# Reading a nanobody interface on RusA

An arginine sits in a loop of the target, close to an aspartate and beside a helical surface of tyrosines, methionine and glycine. What should a binder offer to a site that sets charge so near to nonpolar surface? The target is the endodeoxyribonuclease RusA from Hyphomicrobiales, and the binder is a nanobody of 124 residues.

Target sequence: MIRLELPFPPSVNAMYANGGNKRGRHKTARYKAWMTEAGYRIKDSHRQGLREYSLSVAVKRPDKRCRDIDNLVKPINDLLQGSGIIKNDSHCEQLTLSWDSTLNCECLVCVEPFQLTSREDDHHGERCQ

Starting nanobody: QVQLVESGGGLVQAGGSLTLSCVASGRTSSIKMLGWFRQAPGKEREFVAAIIIILDSTNYADSVKGRFTISRDDAKNTVYLQMNSLKPEETAVYYCAAGEYYDHYFRPRHFAYWGQGTQVTVSS

This is the structural model for those sequences.
């Protein structure tokens, strides 16, 4: 199990902007700053190149605004893939998202292998704490 | 796999300029970092400059900031190093390197692919 304590991620709506003179979308300064800060927290032991994986994300609310928790997942998967923790973000087999006011950090991410060829007696997967 | 081929090395006088090129081929879609290292005789390989592709960010060793510029041309799978105001102590073999994941410390071990190097000689 890979455990990361990360800064509060940007929502997917805060990751992209239309470039003035360019066609299409580009990454925002907020996305780039978050990726850089989160990237400094990655250790070599985290770079396991997982194929199929389970992702658990617990996030502390930063304020009282209404927020869609599922909008926070994309930058996390971008970090996981770009840092060599996972091979491809399309291979997430299980995703758990929660708001958690008891966290000692802004965002807790747990990643573990997921086996596609399950054995019938394999019910002992570890949970992210 | 990825192959990297450097070119543009040579002899230049101190204060002069030189542009290095590195062409990547093979499974280039797996590359997350592209960069340049150098190794002077009797010294360890040291970081010069790199691009983290998803961030479109350029990163430089302190000793070259303001004089060297890294850039890339995606259509040609080519990364460039423009070196200006060259100093004799920058005489070294310059290596192109590519990594399949990014590391914000740019340590050589995180670059999986390396070119054979190109010699840069700066005469006084």
């Amino acid at each position: 199990m890979i455990r990361l304590e990360l800064p509060f991620p940007p929502s997917v709506n805060a990751m992209y902007a239309n470039g003035g003179n360019k066609r299409g979308r580009h990454k925002t300064a907020r996305y780039k700053a978050w990726m850089t800060e989160a990237g400094y927290r990655i250790k070599d032991s985290h770079r396991q190149g997982l194929r199929e994986y389970s992702l658990s994300v617990a996030v502390k609310r930063p304020d009282k605004r209404c927020r869609d928790i599922d909008n926070l997942v994309k930058p996390i998967n971008d970090l996981l893939q770009g840092s060599g923790i996972i091979k491809n973000d399309s291979h997430c087999e299980q995703l758990t998202l929660s708001w958690d006011s008891t966290l000692n950090c802004e965002c807790l991410v747990c990643v573990e292998p997921f086996q596609l060829t399950s054995r019938e007696d394999d019910h002992h997967g570890e949970r992210c704490q | 796999q990825v192959q990297l081929v450097e070119s543009g090395g040579g002899l230049v006088q101190a204060g002069g300029s030189l542009t290095l090129s590195c062409v990547a081929s093979g499974r280039t879609s797996s590359i997350k970092m592209l960069g340049w290292f150098r190794q002077a005789p009797g010294k360890e390989r040291e970081f010069v400059a790199a691009i983290i592709i998803i961030l479109d960010s350029t990163n430089y060793a302190d000793s070259v900031k303001g004089r060297f510029t890294i850039s890339r041309d995606d259509a040609k799978n080519t990364v460039y190093l423009q070196m200006n105001s060259l100093k004799p102590e920058e005489t070294a073999v310059y290596y192109c390197a590519a990594g399949e994941y990014y590391d914000h410390y740019f340590r050589p071990r995180h670059f999986a692919y390396w070119g054979q190097g190109t010699q840069v000689t700066v005469s006084s």

All structures here are computed, and each change in binding is a model's estimate of the interface, never a measurement. Residues are numbered sequentially along each chain, without an antibody numbering scheme.

The arginine is the target's R47 and the aspartate its D44. At the start, the nanobody's CDR3 meets both and also lies against the target's M35, T36, G39, Y40 and G82 to G84, while CDR2 reaches Y31, K32 and M35. Each round makes one or more swaps in the incumbent, the best nanobody so far, and is judged against it.

## Round 1: Y105R

Y105 in CDR3 rests against the target's Y40. What happens when its ring gives way to a long, positively charged side chain?

Result: Predicted affinity increases, and Y105R is carried forward. The arginine still lies on Y40 and adds a hydrogen bond to the backbone of the target's I42. That bond may outweigh the cost of approaching the like charge of R47.

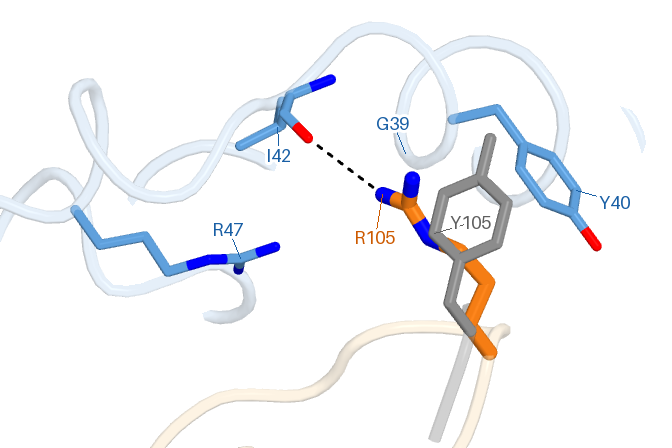
Y105R is shown with the target's G39, Y40, I42 and R47, with the old side chain gray, the new one orange and target residues blue. Here and below, any dashes link polar atoms that lie close in one sampled model; the description keeps to bonds found in a majority of the models.

## Round 2: Y101F and Y102W

In CDR3, Y101 lies against the target's R47, S83 and G84. Y102 touches M35 and G82, and its backbone hydrogen-bonds to R47 and G82. How does the site take a missing hydroxyl at 101 and a larger ring at 102?

Result: The pair ranks better and joins the incumbent. F101 keeps the tyrosine's contacts, while W102 keeps the backbone bonds and extends to the target's G39 and L79. Broader nonpolar packing is a plausible cause, though neither swap can claim the gain alone.

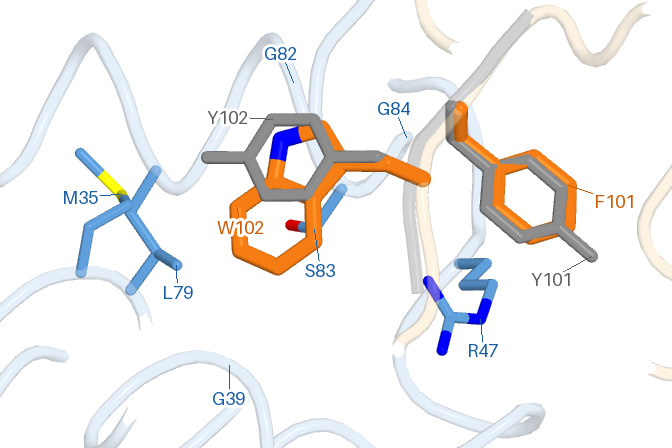
Y101F and Y102W are shown with the target's M35, G39, R47, L79 and G82 to G84.

## Round 3: L55M and W102F

L55 in CDR2 touches the target's K32 and M35, and W102 spans M35, G39, L79 and G82. What comes of a more flexible chain at 55 and a smaller ring at 102?

Result: Predicted affinity is essentially unchanged, so the incumbent stays. M55 keeps the leucine's partners and gains a backbone hydrogen bond with the target's K32. F102 loses G39 but holds the rest. Both swaps may be conservative enough to pass, or their effects may cancel.

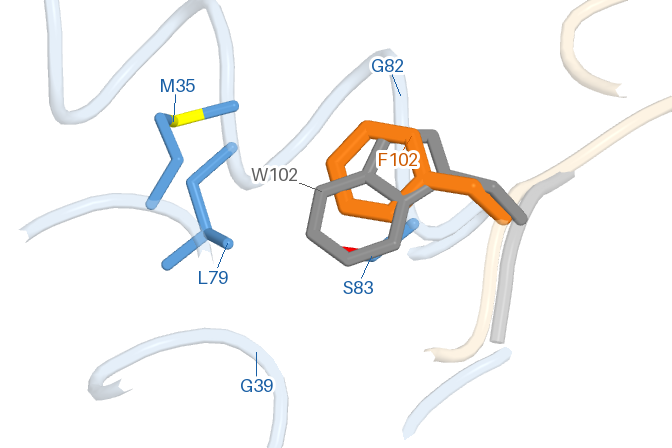
W102F is shown with the target's M35, G39, L79, G82 and S83.

## Round 4: K32I and D103S

The nanobody's own K32, in CDR1, touches the target's G82. D103 in CDR3 forms a salt bridge with R47, although it also sits near the negative D44. What if both nanobody charges go?

Result: The change is computed to be strongly unfavorable and is dropped. I32 still touches G82, but S103 offers R47 a hydrogen bond in place of the salt bridge, and W102 loses contact with the target's L79. The missing charge pair is a likely cause, but K32I may share the blame.

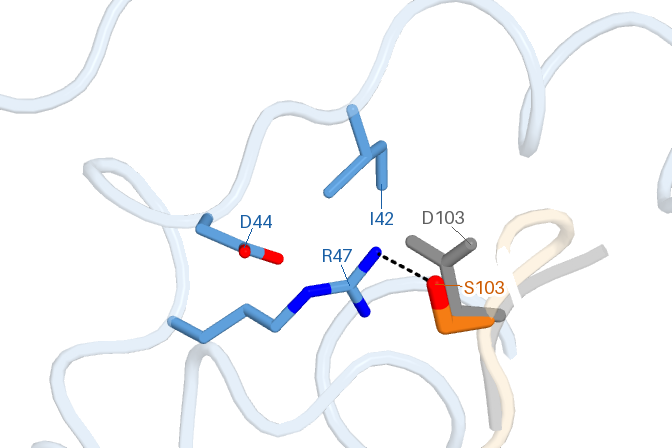
D103S is shown with the target's I42, D44 and R47.

## Round 5: I54V

I54 in CDR2 packs against the target's D78. Does shortening it by one carbon matter?

Result: The variant ranks about level, and I54 remains. The valine touches the target's Y31 instead of D78, apparently trading one modest contact for another.

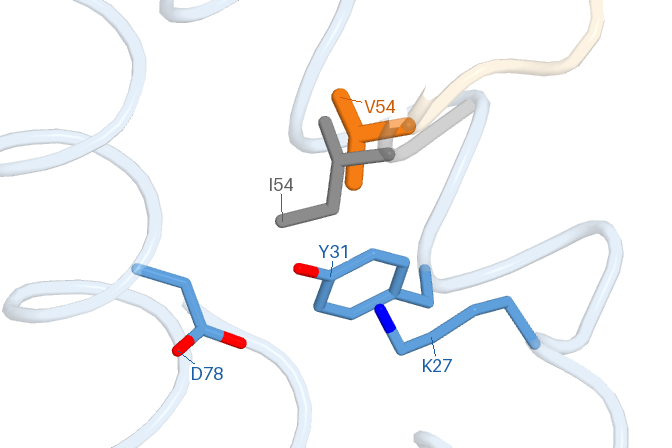
I54V is shown with the target's K27, Y31 and D78.

## Round 6: F101Q and R105L

F101 covers the target's R47, S83 and G84, while R105 bonds to the backbone of I42. What follows when the first turns polar and the second nonpolar?

Result: Predicted affinity decreases sharply, and neither swap is kept. The model cannot place this nanobody with confidence, so there are no new contacts to interpret. Losing the ring, the hydrogen bond donor or both could be responsible.

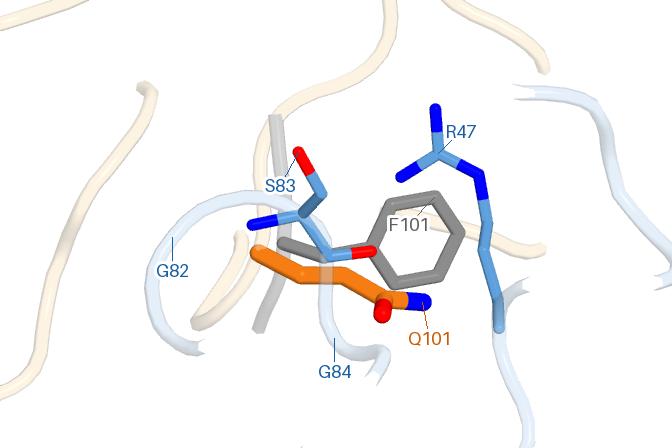
F101Q is shown with the target's R47, G82, S83 and G84.

## Round 7: H104T

H104 in CDR3 lies across the target's T36, G39 and Y40 and hydrogen-bonds to the backbone of T36. How does a small, branched, polar residue compare?

Result: The prediction hardly moves, and the incumbent stands. T104 keeps only the Y40 contact, which suggests that the histidine's hydrogen bond brings little net benefit.

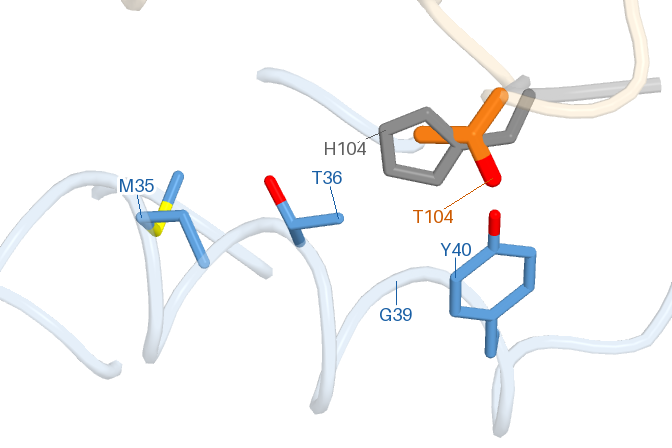
H104T is shown with the target's M35, T36, G39 and Y40.

## Round 8: H104I

The same histidine, with its contacts to the target's T36, G39 and Y40, now becomes isoleucine. What does a branched hydrocarbon do here?

Result: H104I comes out ahead in the prediction and is adopted. I104 packs on G39 and Y40, and the nanobody's R105 gains a hydrogen bond to the Y40 backbone. Glycine leaves a helix surface open to close packing, and isoleucine probably covers it better than the shorter threonine, without the cost of burying a polar group.

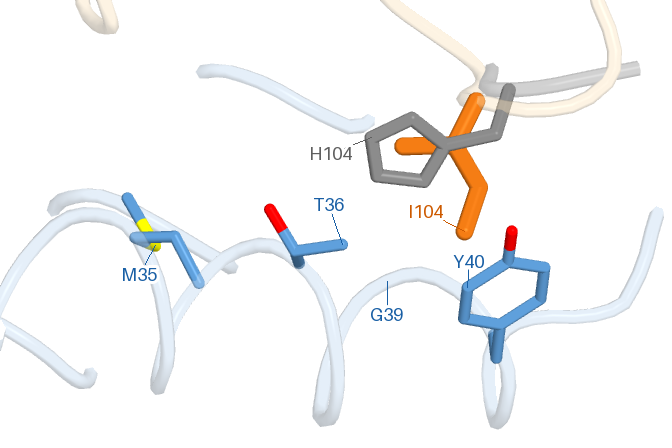
H104I is shown with the target's M35, T36, G39 and Y40.

## Round 9: S57K

S57 in CDR2 makes no lasting contact with the target. What does the longer reach of lysine bring?

Result: The swap is expected to make little difference and is not retained. K57 just grazes the target's T36, while the nanobody's I54 loses D78 and L55 loses its backbone bond with the target's K32. So light a touch seems to offer no net gain.

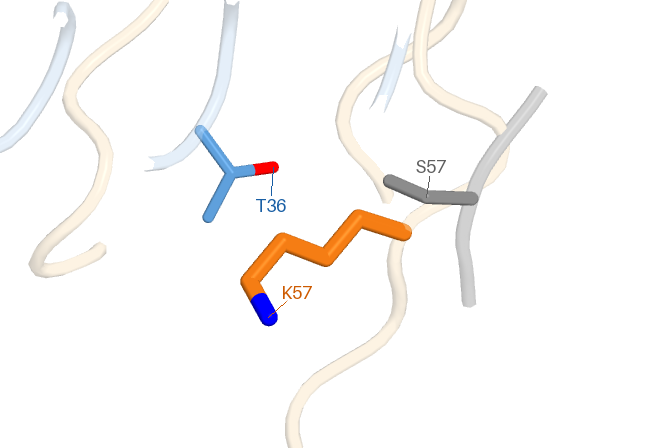
S57K is shown with the target's T36.

## Round 10: F101Q

F101 still lies on the target's R47, S83 and G84. What does glutamine do there with R105 left in place?

Result: The variant ranks far worse, so phenylalanine stays. Q101 touches S83 and G84 and hydrogen-bonds to R47, but no longer packs against that arginine, and the nanobody's R105 loses its bond to I42. A flat ring against arginine appears to be worth more than the new hydrogen bond. This swap alone could account for much of the loss in round 6.

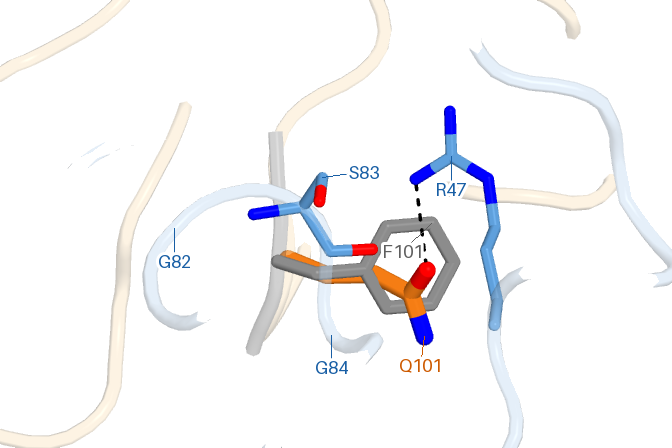
F101Q is shown with the target's R47, G82, S83 and G84.

## Round 11: D103L

D103 pairs with the target's R47 while sitting near the like charge of D44. How does leucine, similar in shape but uncharged, fare?

Result: D103L is expected to hurt greatly and is discarded. The leucine packs on the target's I42 and R47, but the salt bridge is gone. Together with round 4, this suggests that the attraction to R47 outweighs any repulsion from D44.

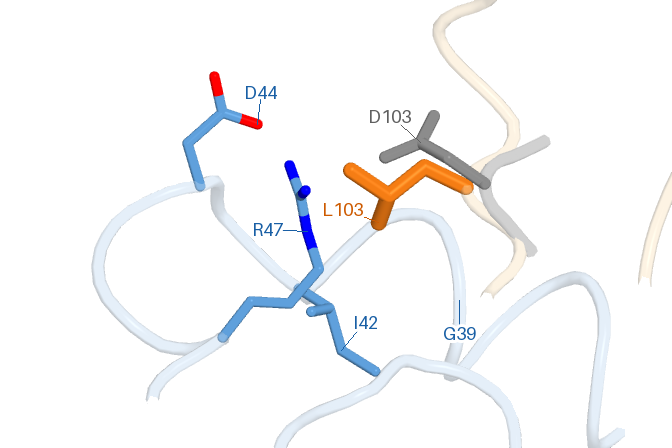
D103L is shown with the target's G39, I42, D44 and R47.

## Round 12: F101W, I104L and R105H

F101 contacts the target's R47, S83 and G84, I104 contacts G39 and Y40, and R105 bonds to the backbone of Y40 and I42. What is the effect of a bigger ring, a shifted branch and a shorter side chain, respectively?

Result: The trio comes out behind in the prediction, leaving the incumbent in place. W101 keeps the same partners and L104 adds T36, but H105 has no stable hold on the target. The lost bonds at 105 are the most visible explanation, although the swaps cannot be separated.

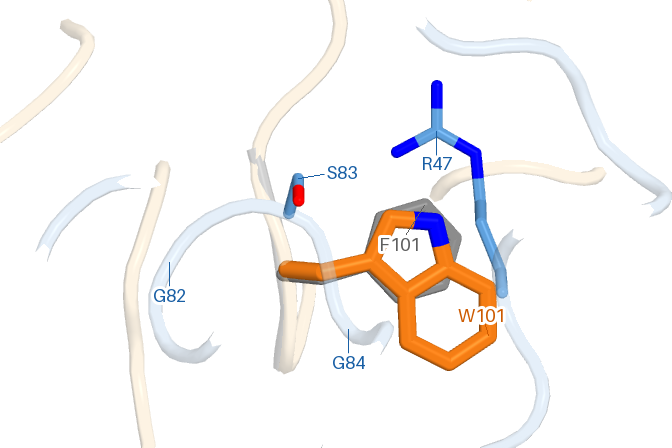
F101W is shown with the target's R47, G82, S83 and G84.

## Round 13: W102T

W102 packs against the target's M35, G39, L79 and G82, and its backbone bonds to that of G82. What happens with a much smaller side chain?

Result: Predicted affinity decreases steeply, and tryptophan is retained. T102 makes backbone hydrogen bonds to G82 and R47, yet all of the side-chain packing disappears. Since tyrosine and phenylalanine also cover part of this patch, it likely needs the bulk of a ring.

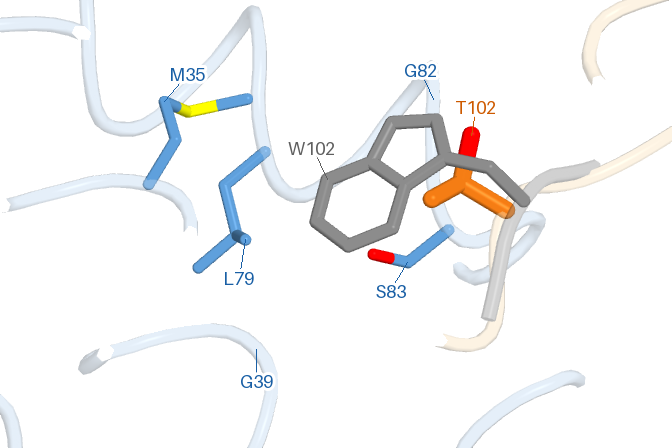
W102T is shown with the target's M35, G39, L79, G82 and S83.

## Round 14: I54A

I54 touches the target's D78. What if it is cut back to a methyl group?

Result: The swap is computed to be roughly neutral, and the incumbent is unchanged. A54 gives up D78 and makes a backbone hydrogen bond with the target's K27. As with valine, side-chain size seems to matter little here.

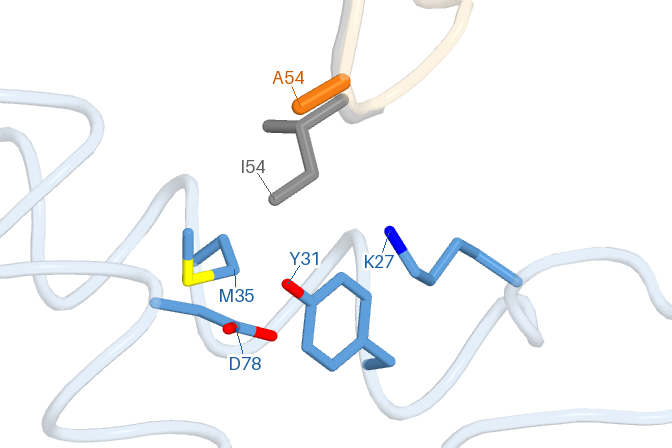
I54A is shown with the target's K27, Y31, M35 and D78.

## Round 15: L55V and F101D

L55 packs on the target's Y31, K32 and M35, and F101 on R47, S83 and G84. How does the site respond to a shorter chain at 55 and a negative charge at 101?

Result: The pair ranks far worse and is set aside. No reliable binding arrangement emerges, so contacts cannot explain the loss. Round 10 makes removal of the ring at 101 a reasonable suspect, even with R47 available as a charge partner, but L55V may contribute.

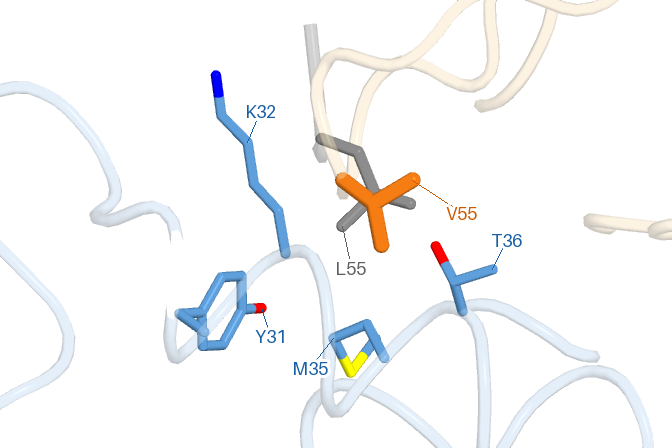
L55V is shown with the target's Y31, K32, M35 and T36.

## Round 16: L34A, L55I and S57K

Neither L34 in CDR1 nor S57 in CDR2 holds a steady contact with the target, while L55 lies on its Y31, K32 and M35. What do these three swaps do together?

Result: The combination is computed to be favorable and becomes the incumbent. I55 packs on the same residues as leucine, K57 settles against the target's T36, and A34 makes no lasting contact. The nanobody's R107 gains a salt bridge with D44, while R105 loses its bond to I42. S57K was neutral alone, so the gain probably involves the other swaps, but the contacts do not reveal how.

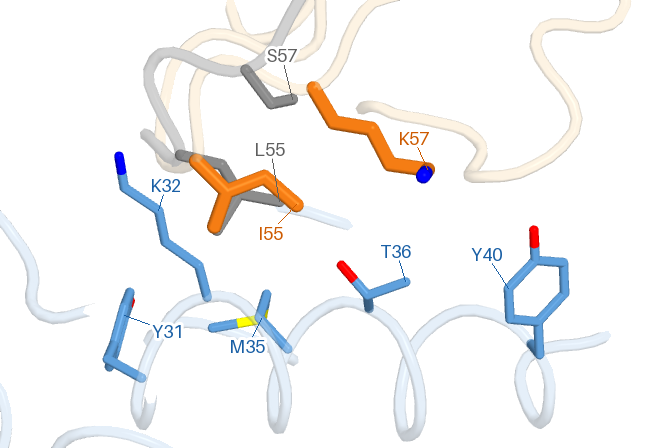
L55I and S57K are shown with the target's Y31, K32, M35, T36 and Y40.

## Round 17: F101Y, I104H and H110N

F101 covers the target's R47, S83 and G84, I104 covers T36, G39 and Y40, and H110 in CDR3 hydrogen-bonds to D44. What happens when 101 and 104 return to their starting residues and 110 becomes asparagine?

Result: The variant falls far behind in the prediction and is not adopted. Y101 keeps its partners, but H104 touches only Y40 and N110 loses hold of D44. Reduced packing at 104 fits round 8, and the lost hydrogen bond may add to the cost, though no single swap is isolated.

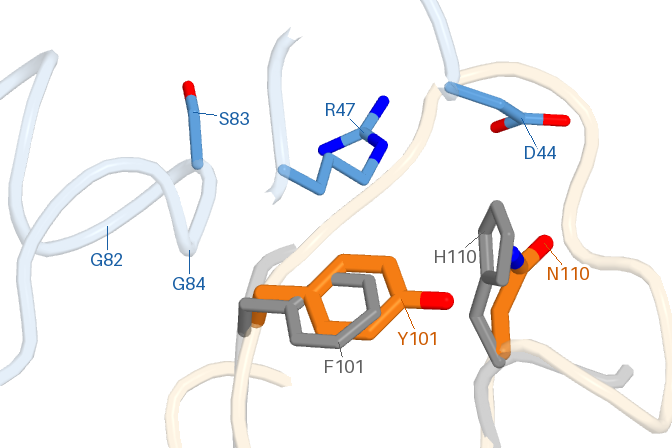
F101Y and H110N are shown with the target's D44, R47, G82, S83 and G84.

## The final design

The best design overall is the incumbent from round 16, carrying L34A, L55I, S57K, Y101F, Y102W, H104I and Y105R. It ranks far better than the starting nanobody, and its interface is predicted with confidence.

Final nanobody: QVQLVESGGGLVQAGGSLTLSCVASGRTSSIKMAGWFRQAPGKEREFVAAIIIIIDKTNYADSVKGRFTISRDDAKNTVYLQMNSLKPEETAVYYCAAGEFWDIRFRPRHFAYWGQGTQVTVSS

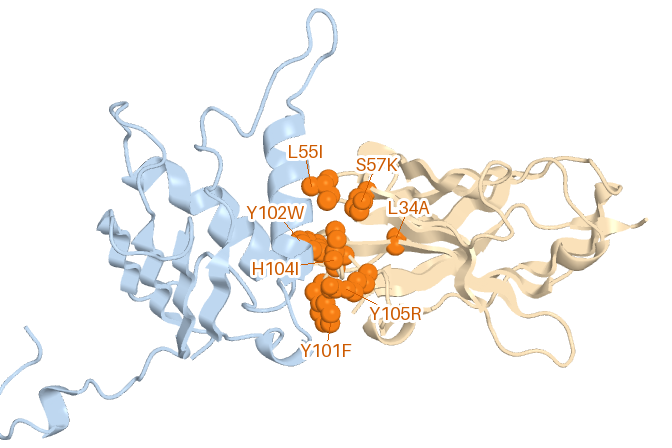
The whole final complex is shown with the target pale blue, the binder pale orange and the side chains that differ from the start as orange spheres.

## What this target wants from a binder

The predictions favor an interface carried by the nanobody's CDR3. They call for an aromatic ring at 101 against the target's R47, S83 and G84, a large ring at 102 over M35, G39, L79 and G82, and aspartate at 103 to pair with R47. Isoleucine suits 104, over G39 and Y40, and arginine suits 105, where it can reach the target's backbone. The nanobody's R107, R109 and H110 engage D44, although none was varied alone.

CDR2 appears more forgiving. The favored design has a nonpolar residue at 55 against the target's Y31, K32 and M35, while 54 tolerates smaller side chains and lysine at 57 brings no predicted gain by itself.

Above all, the predictions argue against trading the ring at 101 or 102 for a smaller polar residue, and against removing the charge at 103. In these models, a new hydrogen bond or nonpolar contact does not make up for those losses.